Designing a minibinder against a Corallincola monooxygenase

This site posed a mixed chemical problem: its helices offered leucines, alanines and a glycine to pack against, but interspersed them with glutamates, arginines and glutamines. A binder had to cover greasy surface while accommodating polar groups of both charges. The target was a monooxygenase from Corallincola, possibly just one domain of it, and the binder was a helical protein of 79 residues. All structures and binding outcomes here were computed, not measured.

Target sequence: MTDVILEIHFHSRGPWHQQLEDACRGLAEEIAQAPGLKWKIWTENRDTRLAGGIYLFANEADAEDFLLAHRKRLEALGVTEFESHLYEVNEQLSLITRAPL

Starting binder: YERARRAVEEFRRRARGDPWLRRQAEGVHRAFESFAAENPGLEGDEDVQEVYEWIIRLIALLFEDNVRRRARERRRRGQ

Structure prediction before any mutation:
């Protein structure tokens, strides 16, 4: 059993930076309660119009459960263009580069 | 603007009696107003309004999931 990274990114026209923080503070509070979530790094790239995040989960089952539920939430809202990827974490290499596992 | 206001009204109906959800609805609404004031050319942009609608609805959906999960956990511990 190993830590798992979930990567989700989608196209967005905004908001960005502080405006994203102001809009998403409550969303972040609810995401923080996800079972097995160790942390999420919120990511944004205004130049390429991509927003999303990188999530670290304590195990694959919790990561898969979150992805399935979140995909359904996004689909219910009509969001159809997003990418999601699950990765196992190479613990030894990641620790050499000081990953916060 | 009207899409964002409608989404806030829908969220408030779902948040009946929950002070935290009401604060979230008000917060997202204020965030959109601040965005519109700083970006007048984008105030009526339907894609931007849609993102704020998604944020509102995602908060509600996640909150409801978290509430159900916590209720299941309390029942197990209460036995």
């Amino acid at each position: 059993m190993t830590d798992v990274i979930l990567e989700i990114h989608f196209h967005s026209r905004g908001p960005w930076h502080q405006q994203l923080e102001d809009a998403c503070r409550g969303l972040a509070e609810e995401i923080a309660q996800a079972p097995g979530l160790k942390w999420k790094i919120w990511t944004e790239n205004r130049d390429t119009r991509l927003a999303g995040g990188i999530y670290l989960f304590a195990n694959e089952a919790d990561a898969e459960d979150f992805l399935l539920a979140h995909r359904k939430r996004l689909e219910a809202l009509g969001v159809t263009e997003f990418e999601s990827h699950l990765y196992e974490v190479n613990e030894q290499l990641s620790l050499i580069t000081r990953a916060p596992l | 603007y009207e899409r964002a206001r409608r989404a806030v009204e829908e969220f408030r109906r779902r948040a009946r009696g929950d002070p935290w959800l009401r604060r979230q609805a008000e917060g997202v609404h204020r965030a959109f107003e601040s965005f519109a004031a700083e970006n007048p050319g984008l105030e009526g942009d339907e894609d931007v309004q849609e993102v704020y609608e998604w944020i509102i609805r995602l908060i509600a959906l996640l909150f409801e999931d978290n509430v159900r999960r916590r209720a299941r956990e309390r029942r197990r511990r209460g036995q």

The starting model used the binder's second and third helices, with Leu58, Leu61 and their neighbors covering a hydrophobic patch around the target's Leu27 and Leu77. Each variant was built on the best design so far, the working design, and compared with it.

The predicted effect of L58M on binding was negative. Leu58, in the binder's third helix, had rested against the target's Leu27, Leu74 and Leu77, whereas the methionine variant could not be docked with confidence. A compact, branched side chain may have suited that patch better than a long, flexible one, though there were no reliable new contacts to confirm this. Leucine stayed.

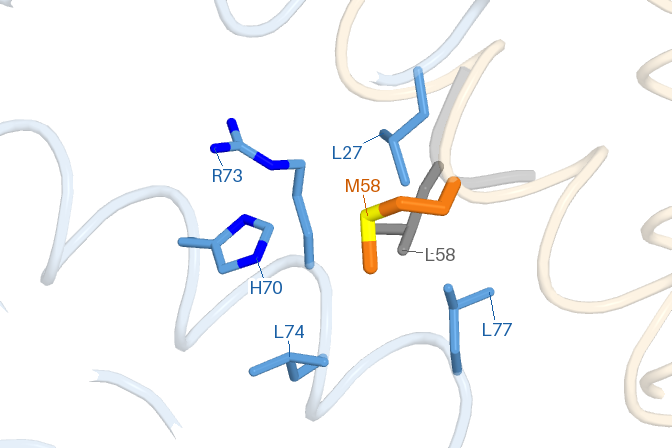
L58M, with the old side chain in gray, the new one in orange and the target's Leu27, His70, Arg73, Leu74 and Leu77 in blue. Dashes in these pictures mark polar contacts in a single prediction; the description keeps to bonds found in a majority of the models.

In terms of predicted binding, R57K was neither a gain nor a loss. Arginine and lysine both lay against the target's Leu77, probably using the hydrocarbon stem they share. Arg57 was retained.

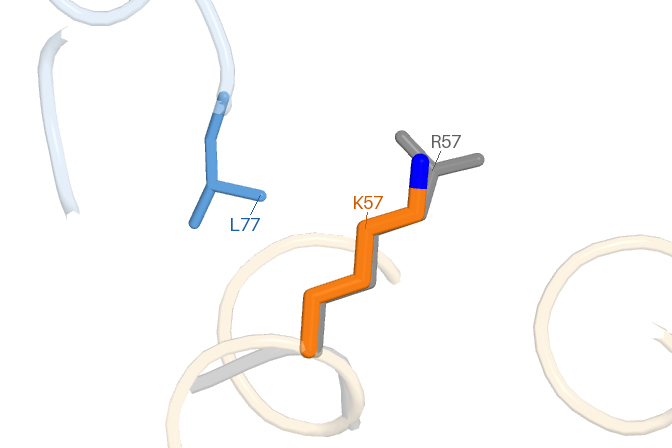
R57K beside the target's Leu77.

The V51Q variant was predicted to engage the target about as strongly as the working design. Val51, early in the third helix, only grazed the target's Ser12, Gly14 and Pro15. Glutamine settled against Gly14, but its amide found no hydrogen bond, and it was not kept.

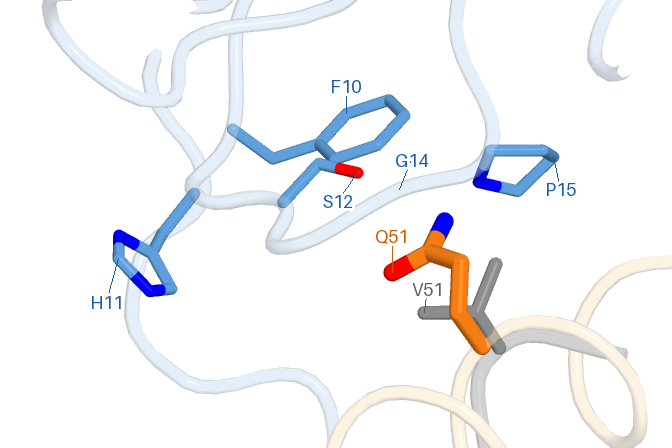
V51Q near the target's Ser12, Gly14 and Pro15.

V51I likewise produced equivalent binding in the model. Isoleucine brushed the same residues plus the target's Phe10, still without firm packing. Elsewhere, the binder's Asp45 took over from Asp47 in packing against the target's Arg13, and Leu58 reached the target's His70. Valine remained.

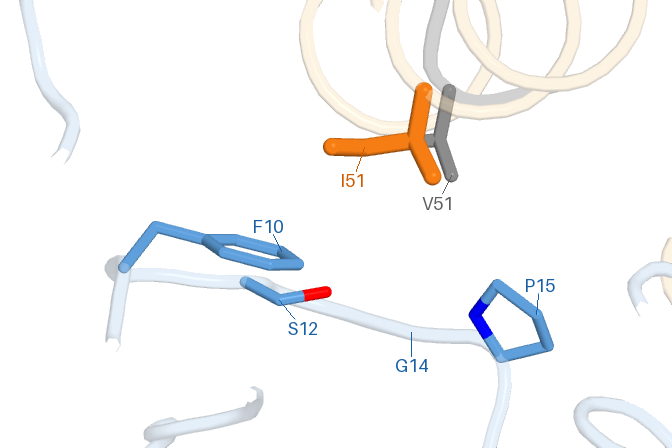
V51I near the target's Phe10, Ser12, Gly14 and Pro15.

The R68E replacement greatly boosted predicted affinity. Neither residue at this third-helix position touched the target steadily, but the binder shifted its pose. Its Trp20 and Gln24 came onto the target's Gly26, with Gln24 hydrogen bonding to the backbone there. Meanwhile its Ala31 left the target's Asp22, and its Tyr52 left Pro15 and Ala23. Reversing one charge in an arginine-rich stretch may have eased repulsion within the helix, though the contacts did not establish a cause. This became the working design.

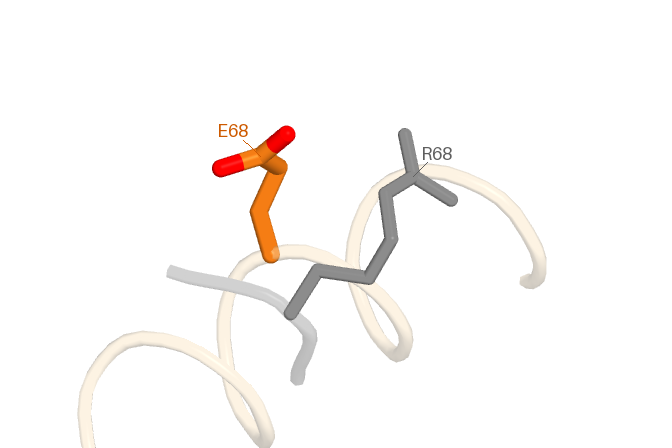
R68E, with the old binder laid onto the new pose and no target residue close enough to draw.

The computed effect of D65L on binding was positive. Asp65, in the third helix, had formed a salt bridge with the target's Arg73 but also pressed against the like-charged Glu30. Leucine gave up the bridge, stayed against Glu30 and reached Leu27, which the binder's Leu58 and Leu61 ceased to cover. Removing an acid from beside an acid while adding hydrophobic packing plausibly outweighed the lost ion pair. Leu65 was carried forward.

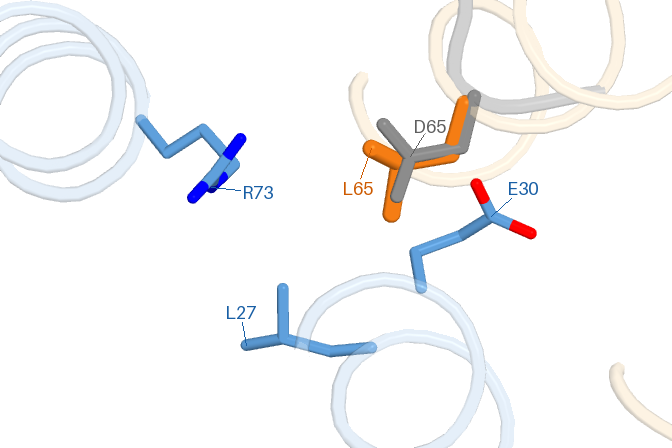
D65L among the target's Leu27, Glu30 and Arg73.

For predicted binding, L62Q was level with the working design. The binder's Leu62 now lay on the target's Gly26, and glutamine only skimmed Gly26 and Ala23. That packing apparently contributed little, but leucine stayed.

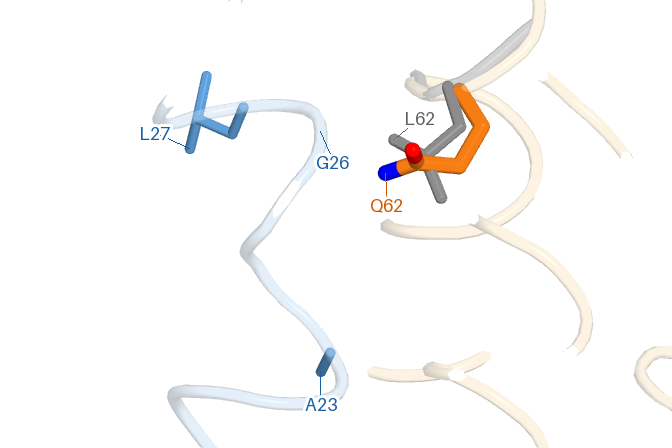
L62Q facing the target's Ala23, Gly26 and Leu27.

The Y1M+P40E variant was modelled as engaging the target more strongly than the working design. Both positions lay in binder loops, with no steady target contact before or after. The binder's Glu38, close to position 40, gained a salt bridge to the target's Arg46. Removing proline may have let that segment adjust, but neither replacement was tested alone, so neither could take the credit. Both were kept.

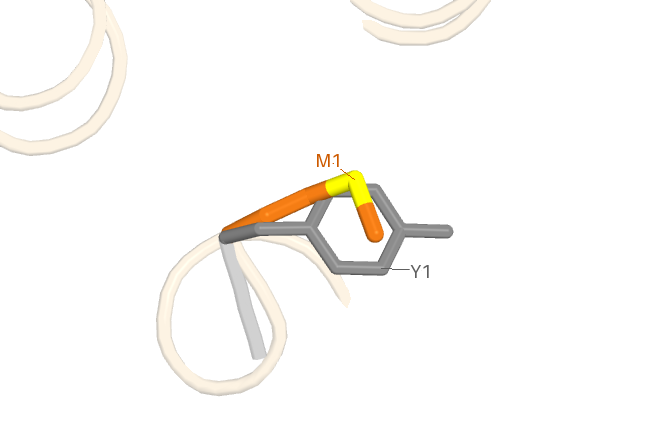
Y1M, with no target residue close enough to draw.

L62I gave binding equivalent to the working design's in the prediction. Isoleucine lost the binder's packing on the target's Gly26 at this position and only grazed Ala23, again suggesting a dispensable contact. It was not adopted.

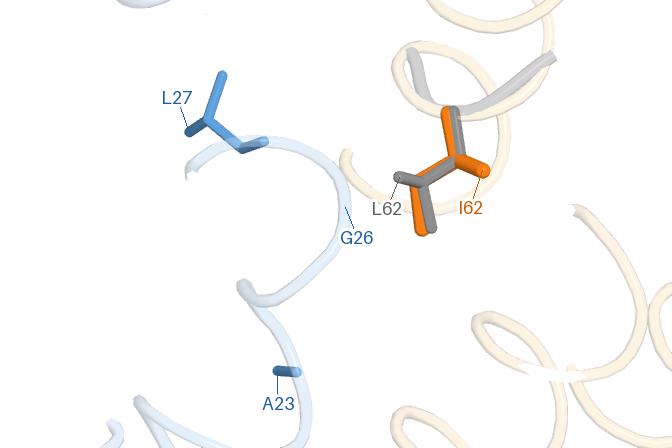
L62I facing the target's Ala23, Gly26 and Leu27.

The E40A+G78Q pair spared predicted affinity. Neither the binder's loop position 40 nor position 78, at the end of its third helix, held a target contact in either form. This hinted that the earlier gain had not required glutamate specifically at 40, although the second replacement clouded the comparison. Neither was kept.

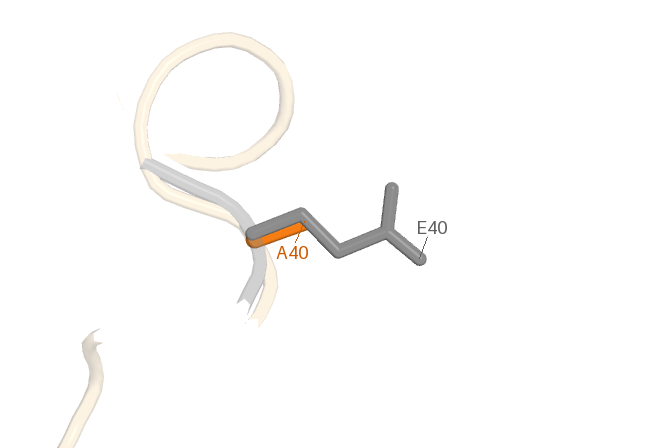
E40A, with no target residue close enough to draw.

The expected effect of R76L on binding was neutral. Arg76, late in the third helix, had hydrogen bonded to the target's Gln33, and leucine made no lasting contact. A bond at the rim, competing with water, was probably worth little. Arginine remained.

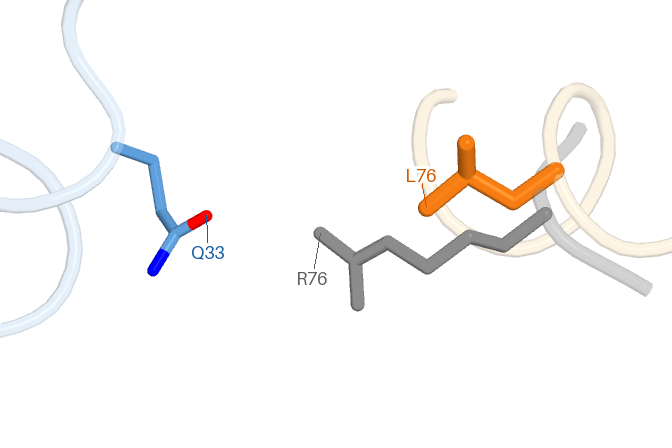
R76L near the target's Gln33.

In modelled binding, W54F was neither a step forward nor a step back. The binder's Trp54 spanned the target's Pro15, Ala23, Cys24 and Leu77, while the smaller phenylalanine kept only Pro15 and Leu77. An aromatic ring bridging those two appeared sufficient, but offered no reason to replace tryptophan.

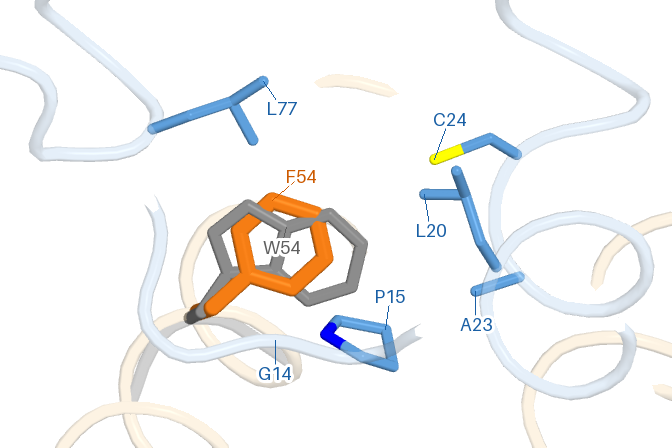
W54F among the target's Pro15, Ala23, Cys24 and Leu77.

The L58I variant was computed to hold the target about as strongly as the working design. Leu58 now touched the target's Ala23 and Leu77. Isoleucine kept only Leu77, while the binder's Val51 picked up Pro15. This fitted a preference for compact, branched side chains, although methionine had been tried in the earlier pose and was not directly comparable. Leucine stayed.

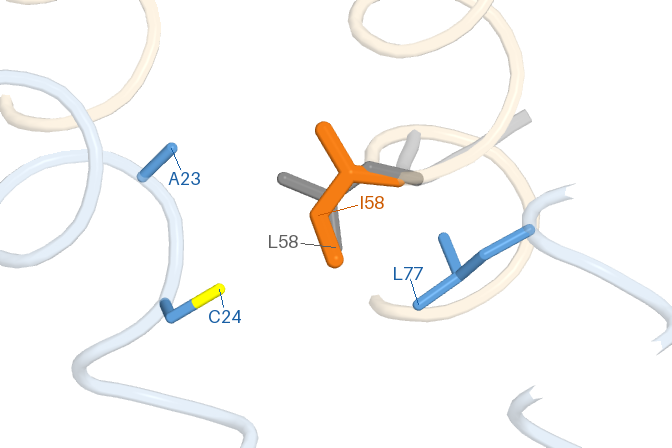
L58I beside the target's Ala23, Cys24 and Leu77.

S34E produced essentially the same predicted binding. Ser34, in the second helix, had packed against and hydrogen bonded to the target's Gln19. Glutamate kept only the packing and brought its charge close to the target's Asp22, and the binder's Glu38 lost its bridge to Arg46. The contacts did not explain why this cost nothing, and the result cast doubt on that bridge as the source of the earlier gain. Serine remained.

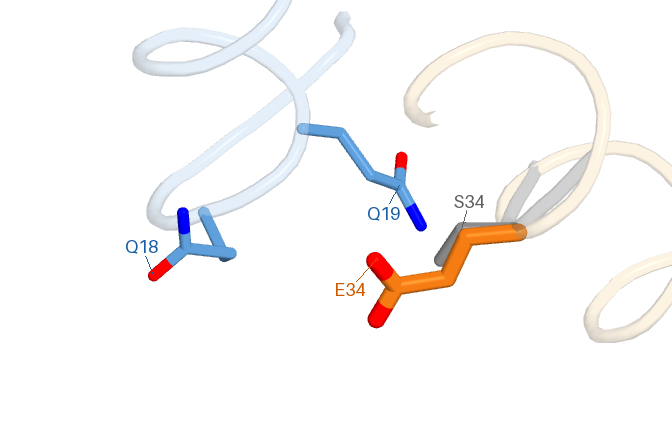
S34E beside the target's Gln18 and Gln19.

The E50Y replacement left expected affinity about unchanged. Like the binder's Glu50, tyrosine lay against the target's Arg13, and it added a hydrogen bond to the backbone of the target's Gly78. The binder's Val51 moved from Arg13 to Pro15. The extra bond brought no net benefit, and tyrosine was not kept.

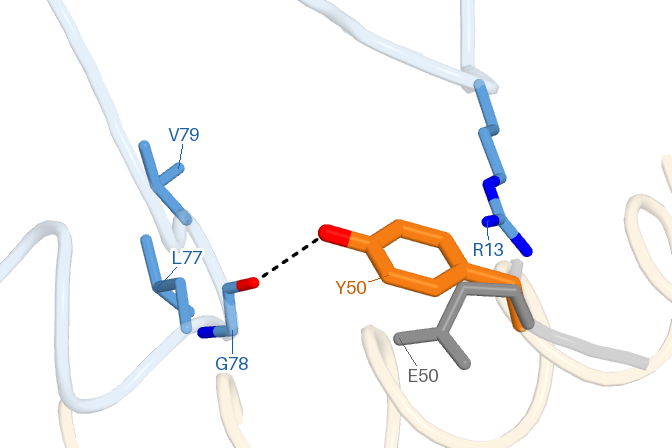
E50Y near the target's Arg13, Leu77, Gly78 and Val79.

The modelled effect of Q24T on binding was neutral. The shorter threonine lost the hydrogen bond from the binder's Gln24 to the target's Gly26 backbone and hardly reached that residue. A new salt bridge between the binder's Arg23 and the target's Glu29 may have compensated. Glutamine stayed.

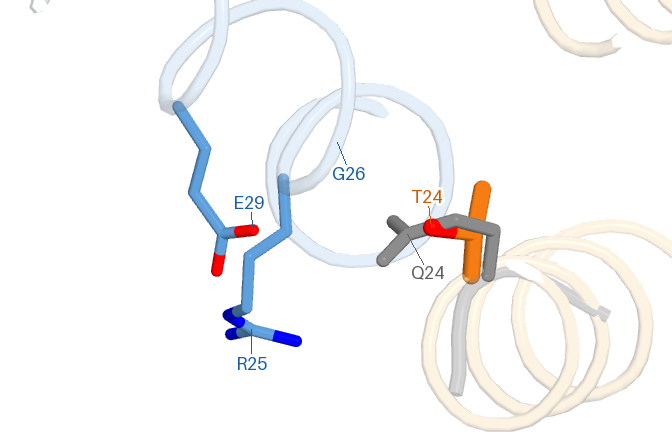
Q24T near the target's Arg25, Gly26 and Glu29.

In predicted binding, L62H was neither better nor worse than the working design. Histidine traded leucine's packing on the target's Gly26 for glancing contact with Ala23 and Gly26, much as glutamine had. It was not adopted.

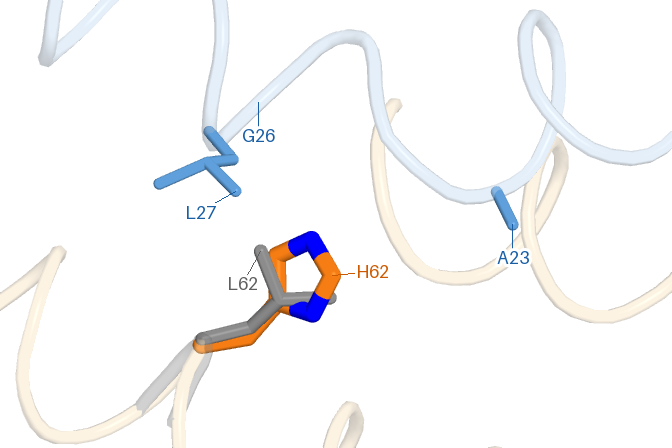
L62H facing the target's Ala23, Gly26 and Leu27.

The best design overall therefore carried Y1M+P40E+D65L+R68E. It had a confidently modelled interface and was predicted to bind far better than the starting binder.

Final binder: MERARRAVEEFRRRARGDPWLRRQAEGVHRAFESFAAENEGLEGDEDVQEVYEWIIRLIALLFELNVERRARERRRRGQ

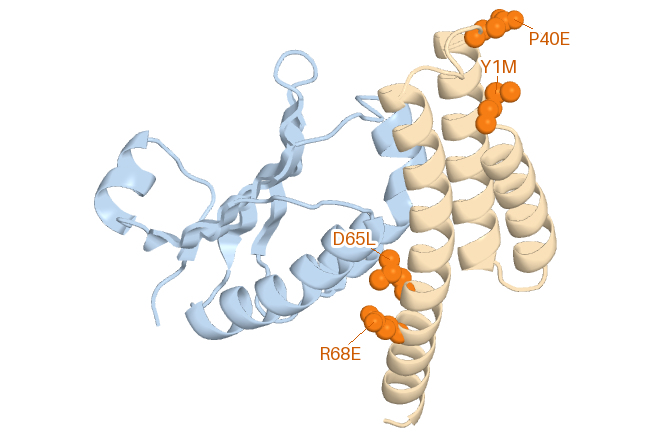
The final complex, with the target in pale blue, the binder in pale orange and side chains differing from the start as orange spheres.

The predictions favored a hydrophobic face on the binder's third helix: an aromatic at 54 across the target's Pro15 and Leu77, leucine or isoleucine at 58 and leucine at 61 against Leu77, and leucine at 65 over Leu27. Position 57 accepted either long basic side chain. Away from direct contact, glutamate at 68 gave the largest predicted gain, and methionine at 1 with glutamate at 40 helped as a pair.

Around that core, the modelled binder matched the target's charges, with Asp47 against Arg13 and Arg49, Arg30 against Asp22, and Arg72 against Glu30, though these pairs were never tested directly. Positions 24, 34, 50, 51, 62 and 76 tolerated the replacements tried, and adding or removing a single rim hydrogen bond made little difference. The predictions argued against methionine at 58, at least in the starting pose, against aspartate at 65 beside the target's Glu30, and against arginine at 68.